Engineer: The target is a bacterial DUF1573 domain-containing protein: MKRMMFLMLLAFTFTVVSAKKYPVIKFEKTVIDFGTFSQDEPVQKAIFKFTNVGDSKLVINYVHTSCGCTVAEYTKDFISPGGTGQIVVTYNGSGKMPGEFKRYVQVFTNCKDELSRIFIKGYMSAAKKE

The starting nanobody, numbered sequentially along its chain: EVQLVESGGGLVQTGDSLRLSCAASGSISGVDASAWFRQAPGKQRELVARVSDDGSTEYADFAKVRFTISRDTAKQTVYLQMSSLRPEDTAVYYCAVFVEPGAYWGQGTQVTVSS

Here is the predicted structure of the unmutated complex.
Amino acid sequence: MKRMMFLMLLAFTFTVVSAKKYPVIKFEKTVIDFGTFSQDEPVQKAIFKFTNVGDSKLVINYVHTSCGCTVAEYTKDFISPGGTGQIVVTYNGSGKMPGEFKRYVQVFTNCKDELSRIFIKGYMSAAKKE
Amino acid sequence: EVQLVESGGGLVQTGDSLRLSCAASGSISGVDASAWFRQAPGKQRELVARVSDDGSTEYADFAKVRFTISRDTAKQTVYLQMSSLRPEDTAVYYCAVFVEPGAYWGQGTQVTVSS
């Protein structure tokens, strides 16, 4: 008597579930230090360059600054994957007390984590008087 | 968990006025600013108006004449008075409250302005 062996081949279907695509904002620096500067030259600019290292278009929705002494200008258009943009933060120390300062800037985007935080800091020396 | 609740949206006609309200469900400490944003279908969310902790205000160009932001700090409520409404003002309107380290956002209220 010959034994018949039945081999059951189970066809396994592999379903690839695509993860949702997000932009990812990557800053070159998240803290820019102006160092020491004189109140005679009270306006200081910081440029926060970034790259979209994610898989979909990046948008900066809003940039909130922590005081009226600080103004932010930012890339308004969509930024494609691999593309670059910038946030220009201007500090105006006119009418401020000399000394050390640190100001936060909140960057709201369509990234999975919507909030990124960047900072400016420095030391403003008193105006030179003769 | 604190939530922002918008109210006052709806369907109105060109030229009508609406007052939007945004109330916090609990106490929020350290508020930097409160704001209204809007988003029309297929468009990016845009600032409408902002009032900072010191009382200073900022308006988008389209809002400067027709809209007024105000707040009642005792009630933790921010308002947007909208006058002379136009069809292009049709959008979902969101309130936001900015604190360190982030912000609270409402779920939005629909404003629809018909001809």
């Amino acid at each position: 008597m010959k034994r018949m062996m039945f081999l059951m081949l189970l066809a396994f279907t592999f379903t690839v579930v695509s993860a949702k695509k997000y932009p990812v904002i990557k800053f070159e620096k998240t803290v820019i230090d102006f160092g020491t500067f004189s109140q005679d030259e009270p306006v200081q600019k910081a440029i926060f360059k970034f790259t979209n290292v994610g898989d979909s278009k990046l948008v900066i929705n809003y940039v909130h600054t922590s005081c009226g002494c600080t103004v932010a200008e930012y890339t308004k258009d969509f930024i494609s994957p691999g593309g670059t943009g910038q946030i220009v933060v201007t500090y105006n120390g006119s009418g401020k007390m000399p000394g050390e300062f640190k100001r936060y800037v909140q960057v709201f985007t369509n990234c999975k984590d919507e909030l990124s935080r960047i900072f400016i800091k420095g030391y403003m020396s008193a105006a030179k008087k003769e | 968990e604190v939530q922002l609740v918008e109210s006052g949206g709806g369907l109105v006609q060109t030229g009508d006025s609406l007052r939007l309200s945004c109330a916090a469900s609990g106490s929020i400490s350290g508020v930097d600013a409160s704001a209204w944003f809007r988003q029309a279908p297929g468009k990016q969310r845009e600032l409408v108006a902002r009032v900072s902790d010191d009382g200073s205000t900022e308006y988008a160009d389209f809002a400067k004449v027709r809209f007024t932001i105000s707040r009642d700090t005792a009630k933790q409520t921010v308002y947007l008075q909208m006058s002379s409404l136009r069809p292009e003002d049709t959008a979902v309107y969101y309130c936001a409250v900015f604190v360190e380290p982030g912000a609270y956002w409402g779920q939005g209220t629909q404003v629809t302005v018909s001809s």

Analyst: Every structure and binding outcome here is computed rather than measured.

Engineer: The first mutant changes the nanobody's Ala33 to Gln in CDR1 and Arg50 to Tyr in CDR2. It binds about as well as the starting design: true or false?

Analyst: False; predicted binding is far worse. Ala33 only grazed target His64, while Arg50 hydrogen-bonded to target Tyr62. Losing that bond or crowding position 33 could be responsible, but the mutant has no reliable pose to inspect. The starting design remains the incumbent.

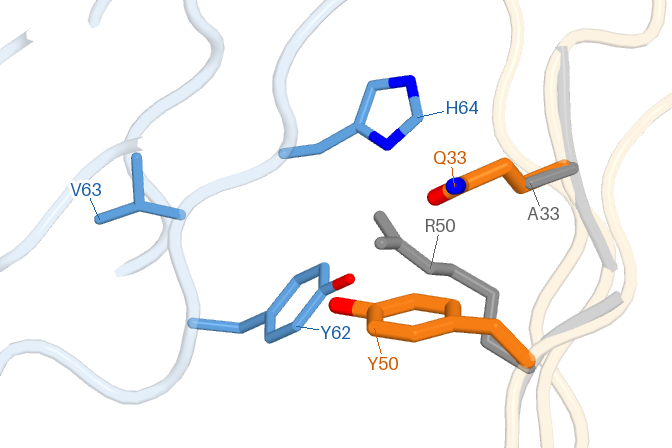
Ala33 to Gln and Arg50 to Tyr, overlaid on the earlier pose near target Tyr62 and His64, with old side chains gray, new ones orange and target residues blue. Each close-up shows one of several predicted models, with close polar atoms joined by dashes; the text goes by what most predictions agree on, which may be fewer bonds.

Engineer: How does binding change with Asp32 to Ile in CDR1 and Phe98 to Tyr in CDR3?

Analyst: It is predicted to stay about level, so neither is kept. Asp32 hydrogen-bonded to target His64 and Tyr104; Ile instead rests against His64 and Phe108. Tyr98 retains the old ring's contacts with target Tyr62 and Phe108 but exchanges His64 for Asn61. The pose shifts, and gains and losses seem to cancel.

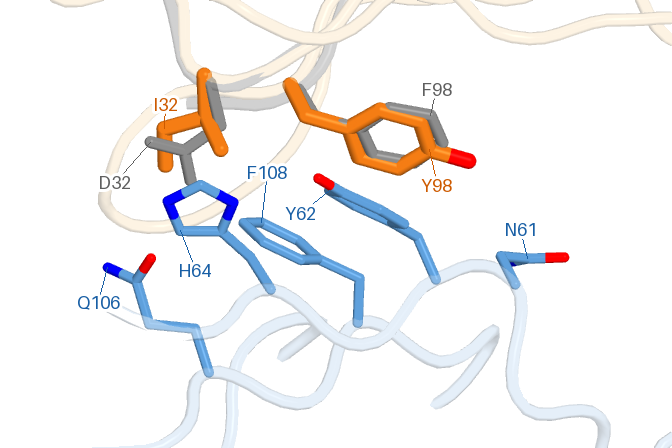
Asp32 to Ile and Phe98 to Tyr near target Asn61, Tyr62, His64 and Phe108, with the old binder overlaid on the new pose.

Engineer: Any binding penalty from Glu58 to Asp in CDR2 and Val99 to Thr in CDR3?

Analyst: None; it's a predicted bonus, and this becomes the incumbent. Position 58 has no stable target contact either way, and Thr99 keeps valine's backbone hydrogen bond to target Gln106. Its neighbours rearrange: nanobody Glu100 gains backbone bonds to target Tyr104 and Gln106 but loses its salt bridge to Arg117, while nanobody Pro101 switches its backbone bond from Gln106 to Arg117. The loop may fit the target's strands better, though neither replacement can be credited alone.

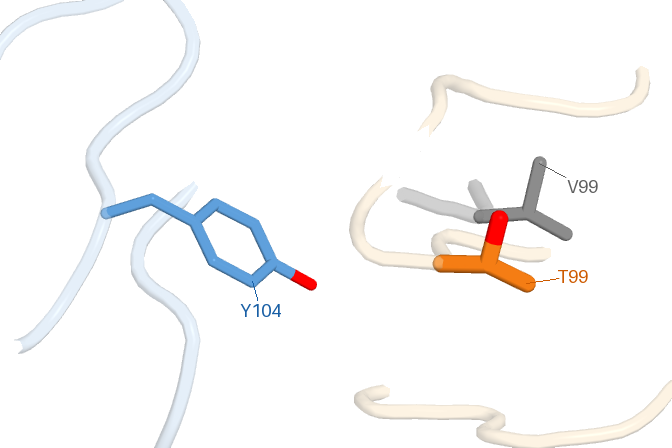
Val99 to Thr, with target Tyr104.

Engineer: Give me a call on Ser56 to Thr in CDR2 and Glu100 to Tyr: keep, cut or indifferent?

Analyst: Indifferent; computed binding is about flat, and the incumbent stays. Neither residue at 56 holds a target contact. Tyr100 lies against target Tyr104 as glutamate did, keeps both backbone bonds and adds one to target Arg117. Backbone bonds need no particular side chain, which may explain the tolerance.

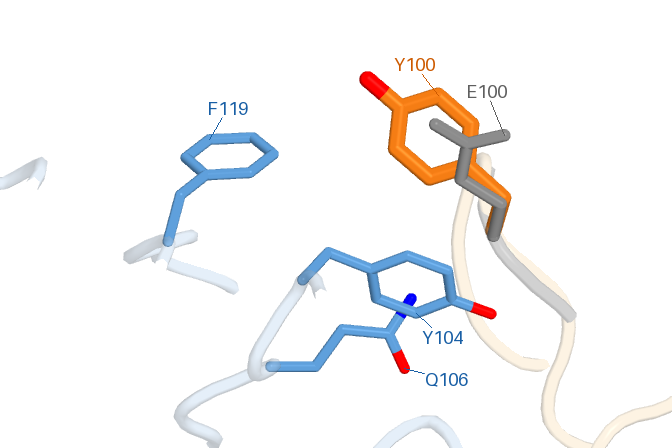
Glu100 to Tyr, with target Tyr104, Gln106 and Phe119.

Engineer: Are Asp32 to His and Asp58 back to Glu likely to make the nanobody stickier?

Analyst: Yes, it is predicted to be much stickier, and both enter the incumbent. Asp32 hydrogen-bonded to target Tyr104. His32 bonds to target His64 and Gln106 and also leans on His64, as suits a polar ring. Glu58, longer than aspartate, forms a salt bridge with target Lys76. The pose shifts too: target Tyr62 loses nanobody Phe37 and Leu47, gains Ala33, and now packs against Arg50 instead of hydrogen-bonding to it. Either replacement could drive the gain.

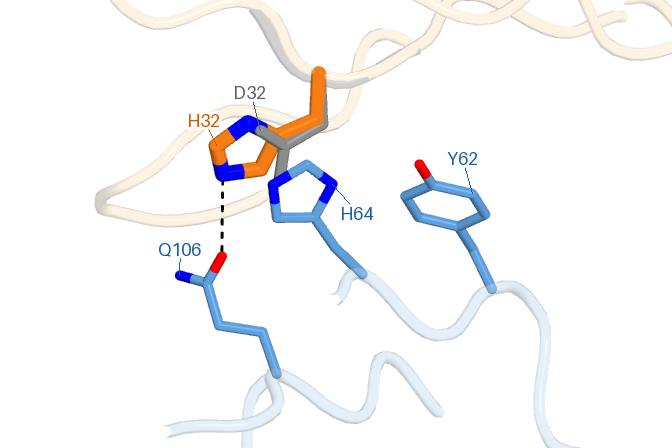
Asp32 to His near target Tyr62, His64 and Gln106, with the old binder overlaid on the new pose.

Engineer: Can you tell me how binding shifts, if at all, with Ser52 to Glu in CDR2 and Pro101 to Val?

Analyst: The predicted shift is upward, so both are carried forward. Ser52 hardly reached target Tyr62, whereas the longer glutamate lies against it and forms a hydrogen bond. Pro101 skimmed target Leu115 and Arg117, and valine skims only Leu115. Glu52 offers the clearer explanation, though it isn't isolated.

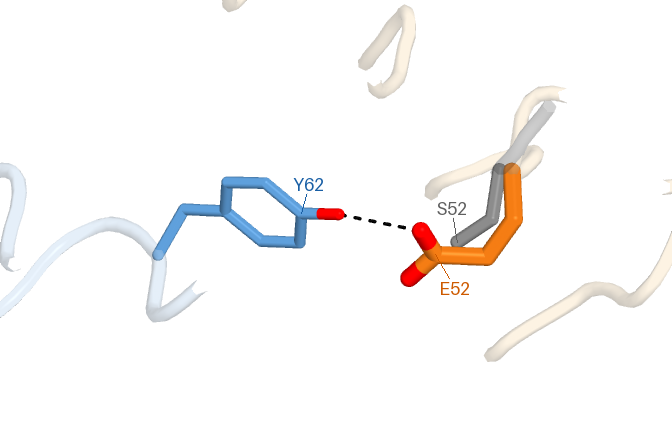
Ser52 to Glu, with target Tyr62.

Engineer: With His32 to Asp and Gly102 to Asp in CDR3, mutant and incumbent bind about equally. True or false?

Analyst: False; the mutant is predicted to bind worse and is dropped. In a different pose, Asp32 still bonds to target His64 and touches Ser66, but loses histidine's contacts with Tyr62 and Gln106. Gly102 brushed target Phe108 and Leu115; Asp102 gains a backbone bond to Gln106 and a salt bridge to Arg117. Those gains apparently don't make up for the disrupted fit.

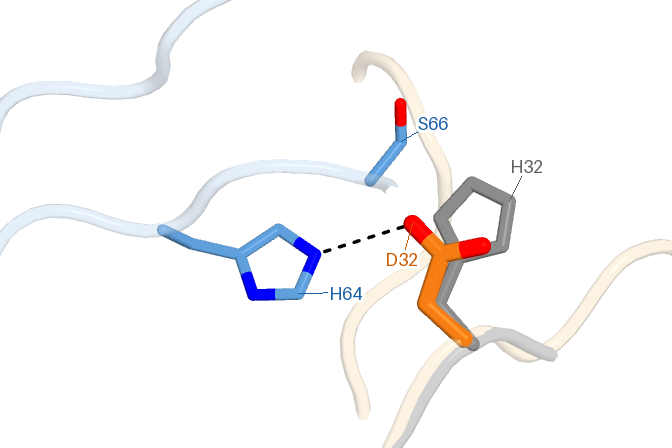
His32 to Asp near target His64 and Ser66, with the old binder overlaid on the new pose.

Engineer: Briefly, what do Thr99 to Trp and Glu100 to Leu do to binding?

Analyst: They erode predicted binding severely, leaving no dependable pose. Thr99 only grazed target Gln106 and Phe108. In this incumbent, Glu100 packs against and hydrogen-bonds to target Tyr104, makes backbone bonds to Gln106 and Arg117, and has regained its Arg117 salt bridge. Leucine's side chain can make no polar bonds, and tryptophan may distort the loop. The incumbent stands.

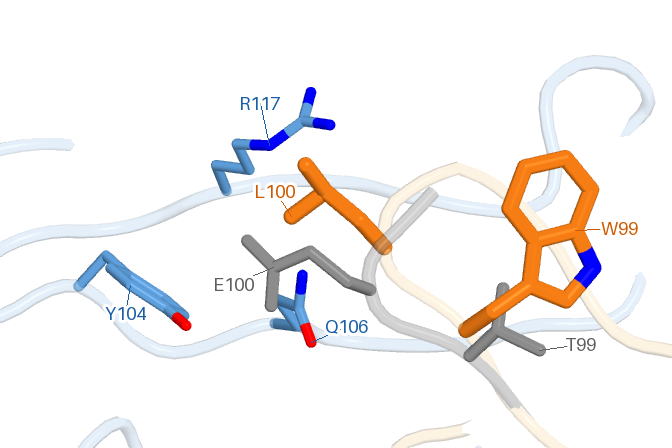
Thr99 to Trp and Glu100 to Leu, with target Tyr104, Gln106 and Arg117.

Engineer: Is there a binding penalty for Arg50 to Glu with Phe98 to Ile?

Analyst: Yes, a large predicted one, with no trustworthy pose, so both go. Arg50 lay against target Tyr62, and Phe98 against target Asn61, Tyr62 and Phe108. Reversing a charge and removing a flat ring plausibly undermines this aromatic patch from two sides.

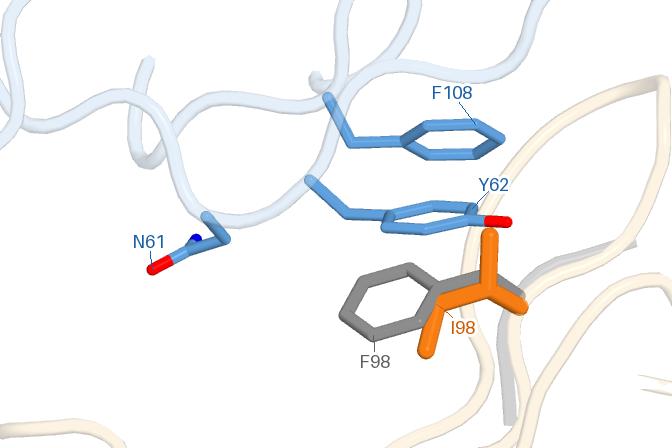
Phe98 to Ile, overlaid on the earlier pose near target Asn61, Tyr62 and Phe108.

Engineer: Keep, cut or indifferent on Phe98 to Met and Ala103 to Met, both in CDR3?

Analyst: Cut; modelled binding worsens. Met98 keeps target Tyr62 and Phe108 but loses Asn61, as does nanobody Trp105. Met103 retains alanine's contact with target Phe108 and adds Glu114. Despite further new contacts from nanobody His32 and Arg50, a flexible chain may fill position 98 less well than a ring.

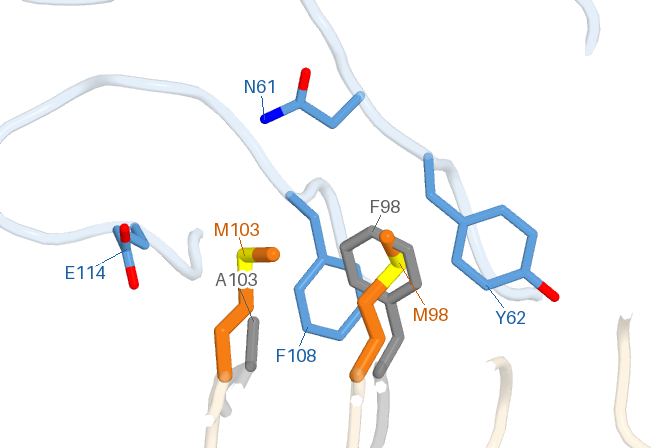
Phe98 to Met and Ala103 to Met, with target Asn61, Tyr62, Phe108 and Glu114.

Engineer: Would Thr99 to Lys and Gly102 to Ser make it stickier?

Analyst: No, it is expected to be far less sticky, and neither is retained. No convincing pose emerges. Both original residues only brush the target around Phe108, so lost contacts explain little. Threonine's branching and glycine's backbone freedom may help shape CDR3.

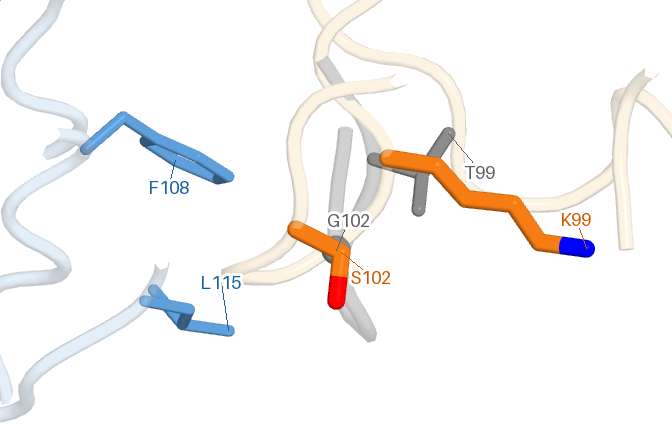
Thr99 to Lys and Gly102 to Ser, overlaid on the earlier pose near target Phe108 and Leu115.

Engineer: Which way, if any, does binding move with Glu52 to Gln and Glu100 to Asp?

Analyst: Sharply downward in the prediction, so the incumbent holds. Gln52 loses glutamate's hydrogen bond and packing with target Tyr62. Asp100 keeps the backbone bonds to target Gln106 and Arg117 but loses Tyr104 and the salt bridge. These conservative replacements suggest that charge matters at 52 and reach at 100, where the long tyrosine was tolerated earlier.

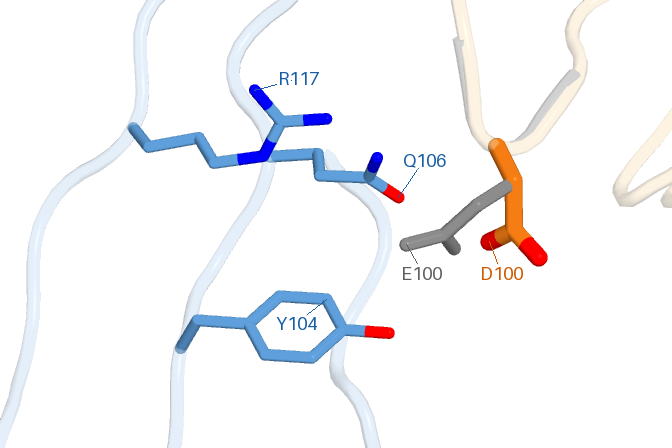
Glu100 to Asp, with target Tyr104, Gln106 and Arg117.

Engineer: True or false: a mutant with Phe98 to Asn and Thr99 to Asp roughly matches the incumbent?

Analyst: False; it is predicted to bind far worse, lacks a credible pose and is discarded. Small, polar asparagine probably cannot replace the ring against target Tyr62 and Phe108, and aspartate adds a charge where threonine skimmed Phe108.

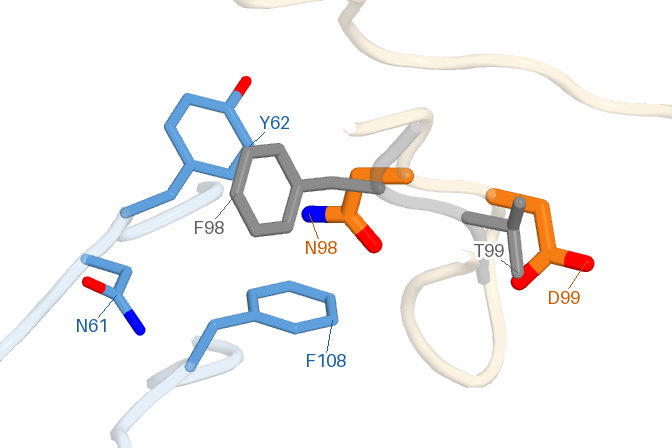
Phe98 to Asn and Thr99 to Asp, overlaid on the earlier pose near target Asn61, Tyr62 and Phe108.

Engineer: How do Arg50 to Ser and Thr99 to Trp affect binding?

Analyst: Predicted binding erodes badly, the pose is uncertain, and neither stays. Serine is probably too short to cover target Tyr62 as arginine did. Tryptophan again adds bulk at a position with little target contact, and either could be responsible.

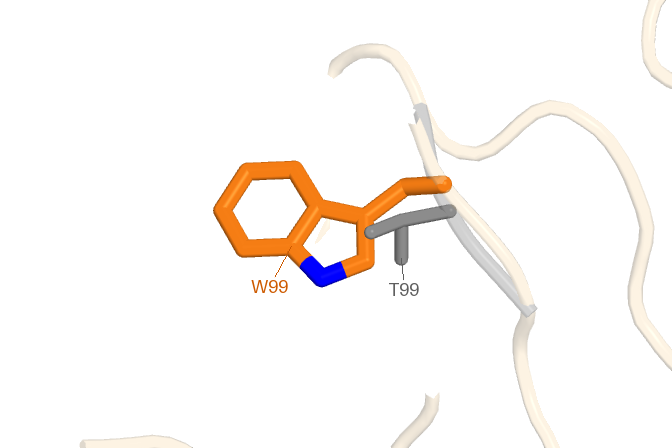
Thr99 to Trp, with no target residue close enough to draw.

Engineer: Any cost to binding from Phe98 to Tyr and Gly102 to Phe?

Analyst: Yes, a heavy predicted cost, with no reliable pose, so the incumbent remains. Tyrosine preserves the ring that meets target Asn61, Tyr62 and Phe108, and was tolerated in an earlier design. That points, without proof, to Phe102, a large ring where glycine passed close to target Phe108 and Leu115.

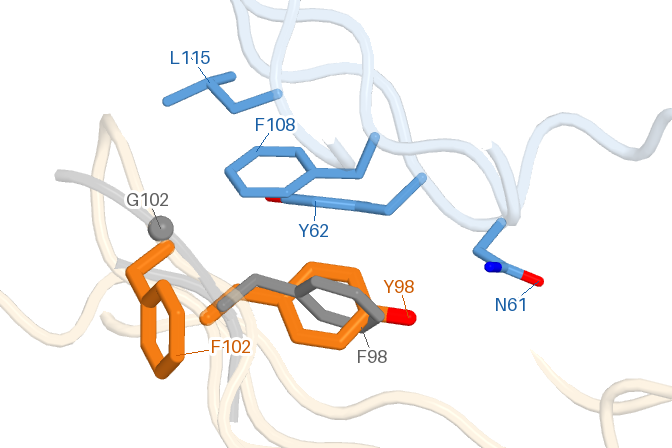
Phe98 to Tyr and Gly102 to Phe, overlaid on the earlier pose near target Tyr62, Phe108 and Leu115.

Engineer: What's your call on Glu52 to Met and Gly102 to Ile?

Analyst: Cut; computed binding worsens. Methionine lacks glutamate's carboxylate and hardly meets target Tyr62. Ile102 only grazes target Phe108, while nanobody Glu100 stops packing against target Tyr104. The added hydrophobic bulk appears to earn nothing.

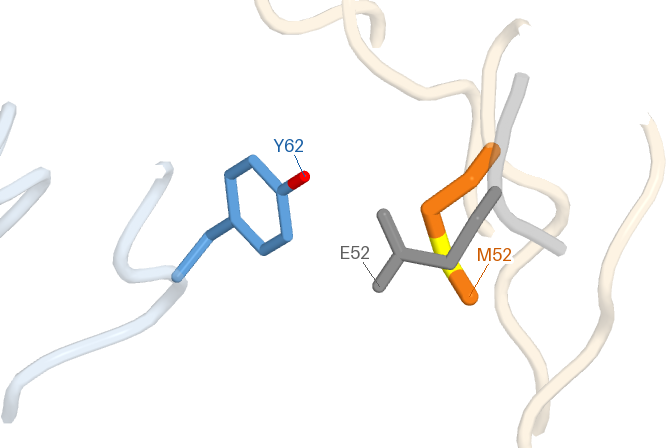
Glu52 to Met, with target Tyr62.

Engineer: Are Glu58 to Lys and Thr99 to Asp likely to make it stickier?

Analyst: No, the prediction is far less sticky, with no settled pose, and both are dropped. Glu58 only brushes target Lys76 in this incumbent, but lysine could repel it. Aspartate again brings charge to threonine's place near target Phe108, so the cause remains ambiguous.

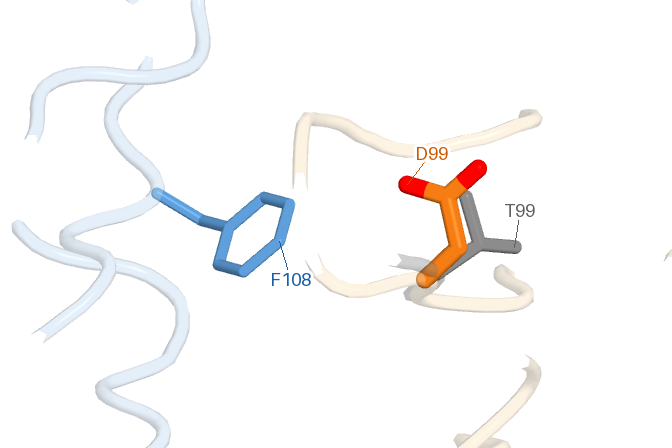
Thr99 to Asp, overlaid on the earlier pose near target Phe108.

Engineer: Which design is best overall?

Analyst: The one carrying Asp32 to His, Ser52 to Glu, Val99 to Thr and Pro101 to Val. It is predicted to bind far better than the start, with a confidently modelled interface: EVQLVESGGGLVQTGDSLRLSCAASGSISGVHASAWFRQAPGKQRELVARVEDDGSTEYADFAKVRFTISRDTAKQTVYLQMSSLRPEDTAVYYCAVFTEVGAYWGQGTQVTVSS

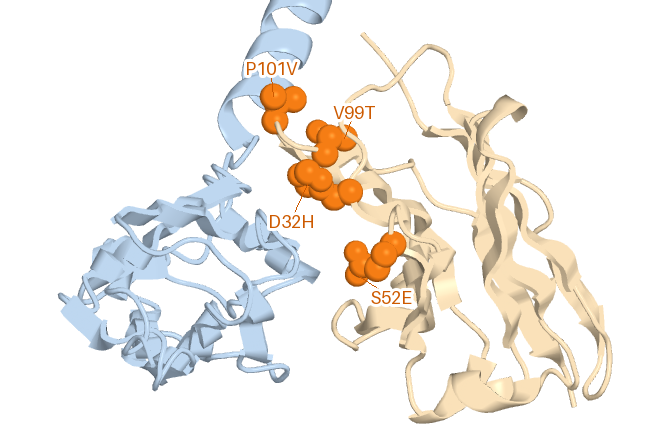
The final complex, with the target pale blue, the binder pale orange and side chains that differ from the start as orange spheres.

Engineer: What does this target want from a binder?

Analyst: The predictions favor covering its exposed aromatic side chains while satisfying nearby polar groups. Around target Tyr62, they favor the nanobody's long Arg50, hydrogen-bonding Glu52 and small Ala33. They favor a polar ring at 32, with histidine reaching target His64 and Gln106, and an aromatic ring at 98 spanning target Asn61, Tyr62 and Phe108. Position 100 suits a side chain long enough to meet target Tyr104; glutamate also pairs with Arg117, while its backbone bonds to Gln106 and Arg117. Nanobody Ala103 and the framework's Phe37, Gln44 and Trp105 complete the interface.

The predictions disfavor bulk or charge at 99, replacing Gly102 or Arg50, removing the ring at 98 or the charge at 52, and shortening Glu100. All replacements came in pairs, so each single-position preference is an inference.